# Nanobody substitutions against a DUF952 protein

The target was a DUF952 domain-containing protein from Micromonosporaceae.

Target sequence: MLIYKILLPAEWAEFESAGRFDGSPFDHSSGFIHCSSRAQVGATALRFFAQEPALVVVALDAGLLGAAVRWEDTSDGGSFPHVYSALPRDAVVAVHHVPGASSVDDVLGRG

Starting nanobody, numbered sequentially: DVQLQASGGGSVQAGGSLRLSCVASQNIDDFELLGWYRQVPGSQRERVALIVDDQIQYAGSVEGRFTISRDNAKNSIYLQMNNLKPEDSAVYYCRAMDGNTYWGQGTQVTVSS

Computed backbone of the complex, before any changes:
Amino acid sequence: MLIYKILLPAEWAEFESAGRFDGSPFDHSSGFIHCSSRAQVGATALRFFAQEPALVVVALDAGLLGAAVRWEDTSDGGSFPHVYSALPRDAVVAVHHVPGASSVDDVLGRG
Amino acid sequence: DVQLQASGGGSVQAGGSLRLSCVASQNIDDFELLGWYRQVPGSQRERVALIVDDQIQYAGSVEGRFTISRDNAKNSIYLQMNNLKPEDSAVYYCRAMDGNTYWGQGTQVTVSS
């Protein structure tokens, strides 16, 4: 199953260089890395990243992440994939450079 | 159950070419990920060439030499491997994913210097 992480361009640059992603400041405050399903990622980008001029959306192999992935309910309803570990570069199966939150679903295509 | 049958491996001299095939038991339009991985003994399977979210992704070490393609009418994906190097020697596995993951049985590629 694929899950998706929305990154700022500087976060992707650091992730690619380091071979791992330890989480955004928001992820650290939550205690896990916030990810989305394909159906959730477009709305998540619009809700939390509307002011960003560019994004990087990565597709992750949830099977490689294993038990670190937990599908948990949020205060807004719905179940979201939370990752209780750093993301290894090897879990990334696709990298999408997106010109803003409203373009996420178009750039990722219909799956 | 989804079944994947990989073929087309073999032995070849460096600089040579091979074409791998993988036939699925169902329509490949339904998969969110299709592609090829490889594994050398003692290592984890590594990504080679994938079709994800209607986009093709290559490992950097194979870009420009390998081409993934699909034929929906034959429920098949292919890996054209050109300018092969000894470092490309591995067992090659096709993969499909629809929420669950499915693997082919693998086909050996051996490149002699």

All structures and outcomes here came from computed predictions, not binding measurements.

## Mutant 1

Leu50Val and Asp53Glu, both in CDR2, weakened the modelled interaction. Val50 still touched target Val93. The longer Glu53 kept the hydrogen bonds to target Tyr4 and His96 but stopped packing against His96. Binder Gln55 gained a hydrogen bond to the target's Val95 backbone, while Gly99 lost its backbone bond to target Met1, suggesting a shifted fit. The starting design remained the incumbent.

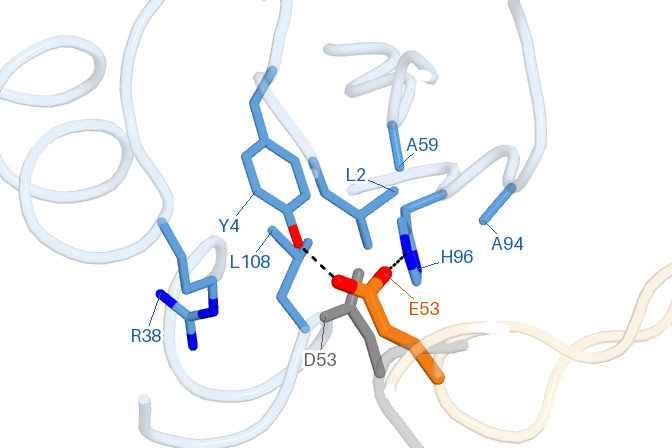
Asp53Glu near target Tyr4 and His96, with the old side chain gray, the new one orange and target residues blue. Each close-up shows one of several predicted models, with close polar atoms joined by dashes; the discussion ignores those that don't recur across predictions.

## Mutant 2

With Met97Val and Thr101Glu in CDR3, binding became much less likely, by the model, and no reliable pose emerged. Met97 had lain against target Met1 and Leu2, which a short, branched valine may not reach. Thr101 had made no steady contact, although its new charge could also have mattered.

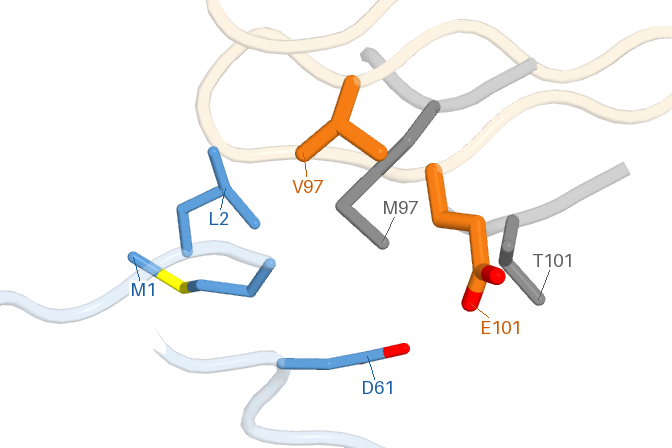
Met97Val and Thr101Glu, with target Met1, Leu2 and Asp61.

## Mutant 3

Arg95His and Met97Trp made the modelled interaction far weaker and left the pose uncertain. In CDR3, Arg95 had formed a salt bridge with target Asp61. Histidine, shorter and mostly neutral, probably could not replace it, and rigid tryptophan may have fitted poorly against target Met1 and Leu2.

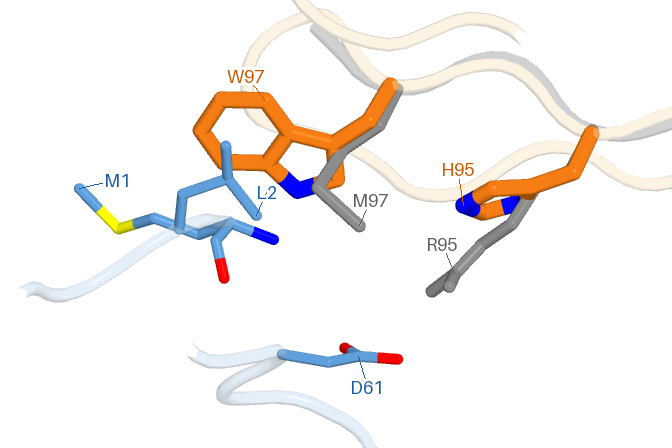
Arg95His and Met97Trp laid onto the incumbent's pose, beside target Met1, Leu2 and Asp61.

## Mutant 4

The model rated Leu50Pro with Arg95Pro far less likely to bind and found no convincing placement. The substitutions removed a leucine that touched target Val93 and the charge that paired with target Asp61. Proline also lacks a backbone amide hydrogen and could have disturbed the nanobody's strands.

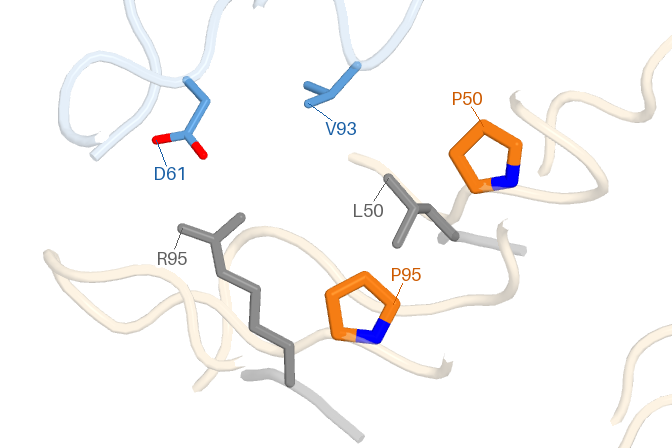
Leu50Pro and Arg95Pro, with target Asp61 and Val93.

## Mutant 5

Combining Asp54Asn and Arg95Asp sharply weakened the modelled interaction. No dependable pose remained. Asp54, in CDR2, had only grazed target Arg110, whereas the charge reversal at position 95 plausibly turned attraction to target Asp61 into repulsion.

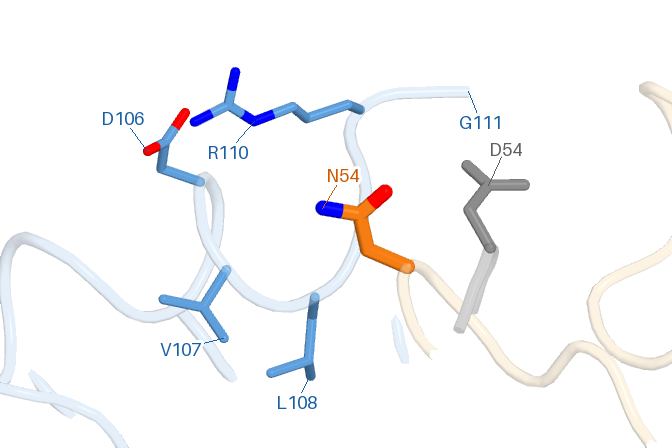
Asp54Asn near target Leu108 and Arg110.

## Mutant 6

Asp53Glu with Met97Trp was much less likely to bind, by the model, which could not place it confidently. Glu53 had retained its hydrogen bonds to target Tyr4 and His96 in mutant 1, while Trp97 had accompanied a lost pose in mutant 3. Suspicion therefore fell on the bulky ring beside target Met1 and Leu2, though it was never tested alone.

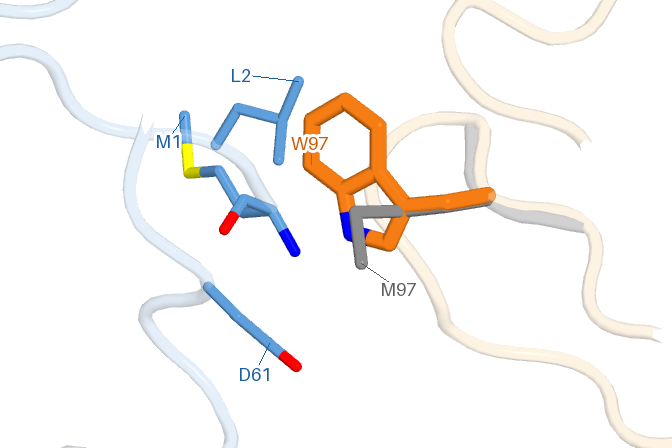
Met97Trp laid onto the incumbent's pose, near target Met1 and Leu2.

## Mutant 7

Asp30Glu in CDR1 and Asp54Asn in CDR2 strengthened the modelled interaction. Neither new residue made a steady contact, and binder Gln57 merely moved from target Ala94 to Val93, so the contacts did not explain the gain. Asn54 was evidently tolerable, pointing to Arg95Asp as the likelier problem in mutant 5. Both substitutions were carried forward in the new incumbent.

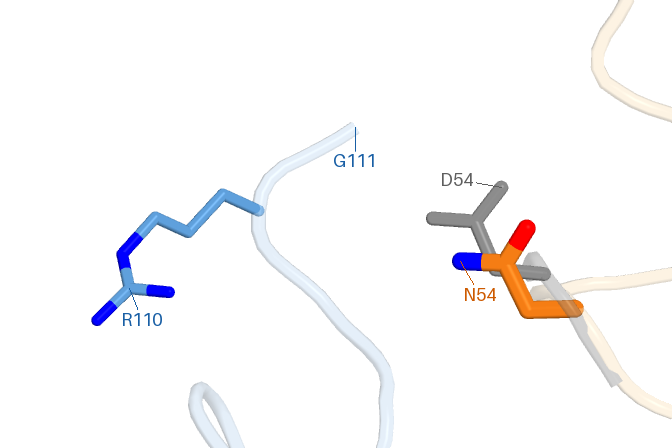
Asp54Asn, with target Arg110 and Gly111.

## Mutant 8

Predicted binding became far less likely with Leu50Ala and Gln57Arg, and the pose was unresolved. Both CDR2 residues had rested against target Val93. Alanine offered less nonpolar surface, while arginine brought a long, charged side chain to a hydrophobic patch. Either could have been responsible.

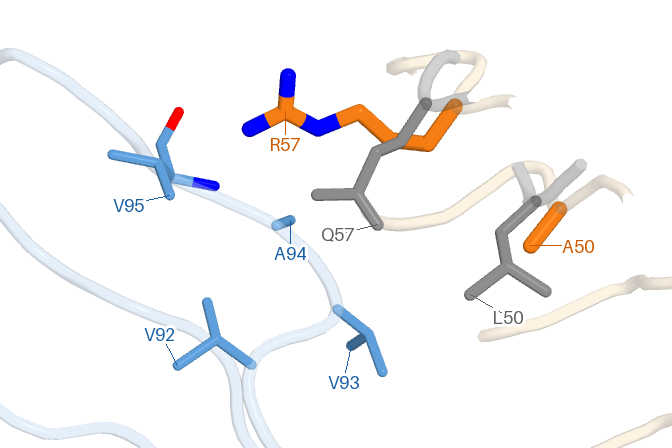
Leu50Ala and Gln57Arg beside target Val93 and Ala94.

## Mutant 9

Leu33Ala and Gln57Met greatly weakened the modelled interaction, leaving no trustworthy pose. Leu33, in CDR1, had shared target Val93 with Gln57. Shortening the leucine may have opened a gap that methionine at position 57, although nonpolar, could not make up for.

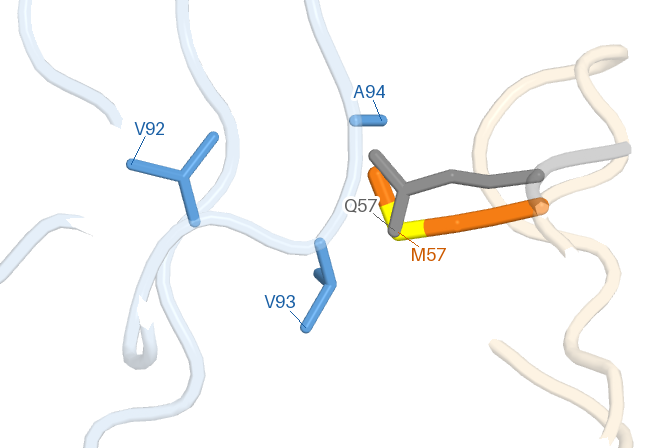
Gln57Met near target Val92, Val93 and Ala94.

## Mutant 10

The modelled interaction became far stronger with Asp53Asn and Gln57Val. Neutral Asn53 kept the hydrogen bond and packing with target Tyr4, gave up target His96 and gained contact with target Leu108. Val57 sat against target Ala94 instead of Val93. A neutral amide and a compact hydrophobic group may have suited these largely nonpolar surroundings, but their contributions could not be separated.

Neighbouring contacts also changed. Binder Glu32 left target Leu2, where it had packed and bonded to the backbone, to hydrogen-bond with Tyr4 and lie against Arg38. Binder Leu33 added contact with target Leu2, and Leu50 lost target Val93. This mutant became the incumbent, retaining both substitutions.

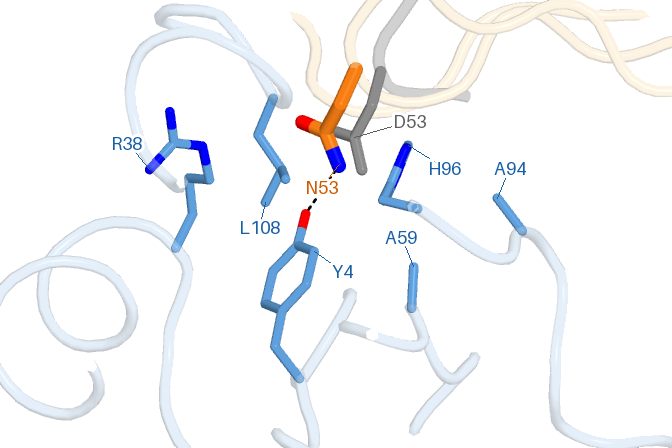
Asp53Asn among target Tyr4, His96 and Leu108.

## Mutant 11

Glu32Val and Asn53Gly left the nanobody much less likely to bind, by the model, and without a reliable pose. Both original side chains had hydrogen-bonded to target Tyr4, which neither replacement could do. Their packing against target Arg38 and Leu108, respectively, was probably compromised too.

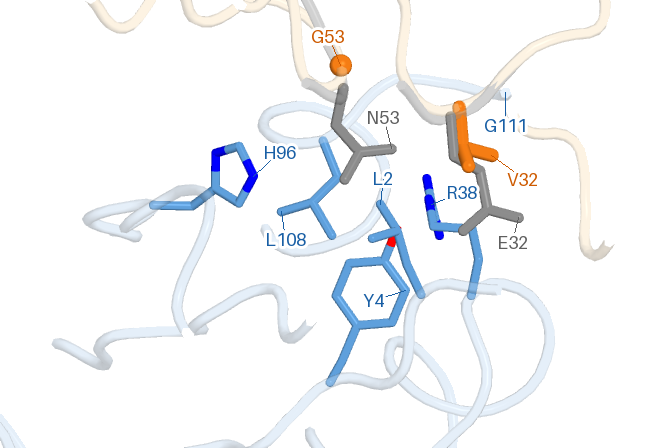
Glu32Val and Asn53Gly laid onto the incumbent's pose, near target Tyr4, Arg38 and Leu108.

## Mutant 12

A much weaker modelled interaction followed Glu30His and Leu33Val in CDR1, with the placement uncertain. Glu30 had no steady partner, but Leu33 had spanned target Leu2 and Val93. Like alanine earlier, valine may have been too short, although an effect of His30 could not be excluded.

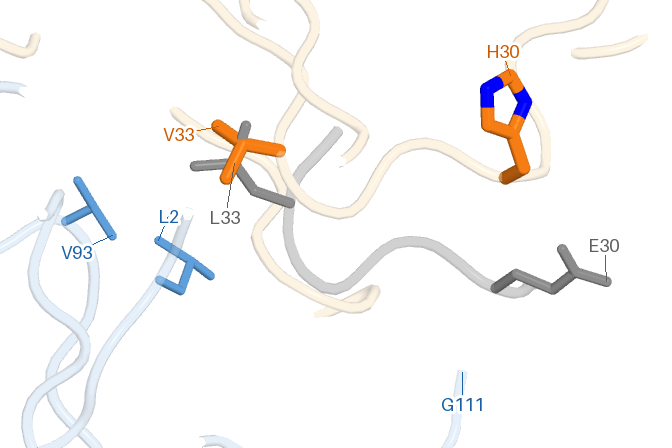
Glu30His and Leu33Val, with target Leu2 and Val93.

## Mutant 13

Glu32Asp and Asp98Trp made binding less likely, by the model. Asp32 kept the negative charge but touched target Leu2 instead of Tyr4 and Arg38, suggesting that glutamate's extra reach mattered. In CDR3, Asp98 had only brushed target Met1, and the larger Trp98 found no steady contact.

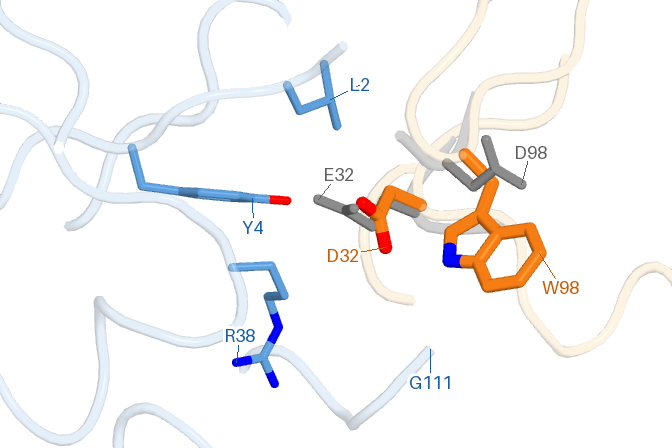
Glu32Asp and Asp98Trp, with target Leu2, Tyr4 and Arg38.

## Mutant 14

With Val52Met in CDR2 and Gly99Met in CDR3, the modelled interaction weakened greatly and no clear pose was found. Val52 had fitted against target Val93 and Ala94, where a longer chain may have been crowded. Gly99 had scarcely met target Met1, but replacing it could have restricted the loop's shape.

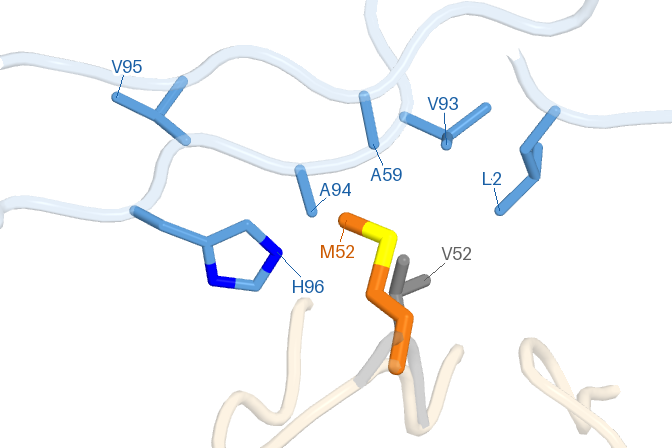
Val52Met laid onto the incumbent's pose, beside target Val93 and Ala94.

## Mutant 15

The model judged Glu30Gln with Glu32Tyr far less likely to bind and gave no dependable pose. The pair removed two negative charges from CDR1. Glu30 had lacked a steady contact, so the likelier cost was at position 32, where an aromatic ring replaced the carboxylate that bonded to target Tyr4 beside the positive Arg38.

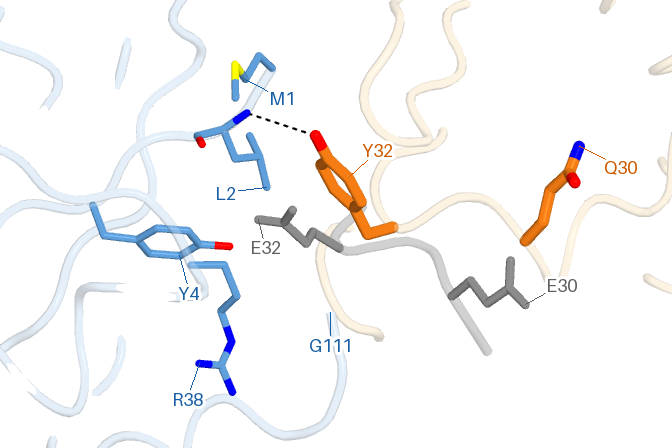
Glu30Gln and Glu32Tyr, with target Tyr4 and Arg38.

## Mutant 16

Val52His and Gln55Met in CDR2 made the modelled interaction much weaker, with no convincing pose. Histidine, like methionine before it, may have been too large against target Val93 and Ala94. Met55 also lacked the amide with which Gln55 had hydrogen-bonded to target His96 and the Val95 backbone.

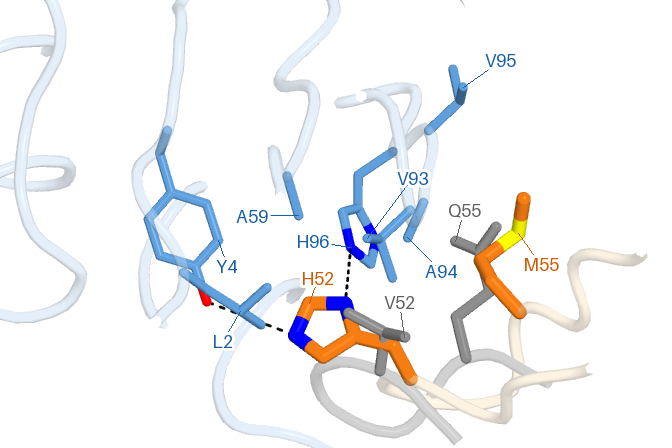
Val52His and Gln55Met near target Val93, Ala94, Val95 and His96.

## What the predictions favored

Mutant 10 was the best overall, carrying Asp30Glu, Asp53Asn, Asp54Asn and Gln57Val. Its interface was confidently predicted, and its modelled interaction was far stronger than the starting design's.

Final sequence: DVQLQASGGGSVQAGGSLRLSCVASQNIDEFELLGWYRQVPGSQRERVALIVNNQIVYAGSVEGRFTISRDNAKNSIYLQMNNLKPEDSAVYYCRAMDGNTYWGQGTQVTVSS

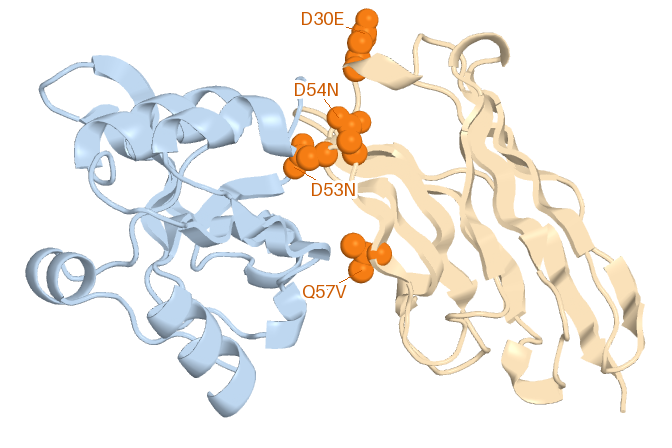
The final complex, with the target pale blue, the binder pale orange and side chains differing from the start as orange spheres.

Because substitutions came in pairs, preferences at single positions remained inferences. The predictions favored nonpolar side chains of matched size over target Met1, Leu2, Val93 and Ala94: leucine at binder position 33, valine at 52 and 57, and methionine at 97.

Around that patch, they favored well-placed polar groups. Binder Glu32 and Asn53 hydrogen-bonded to target Tyr4, Gln55 engaged target His96 and the Val95 backbone, and Arg95 supplied the positive charge for target Asp61. Framework Arg47, never varied, bonded to the backbone of target Asp90 and Val92 and touched Val93.

The changes to avoid, by the model, were replacing the binder's Arg95 or Met97, shortening Leu33 or Leu50, enlarging Val52, and removing the hydrogen-bonding groups or reach of Glu32, Asn53 and Gln55.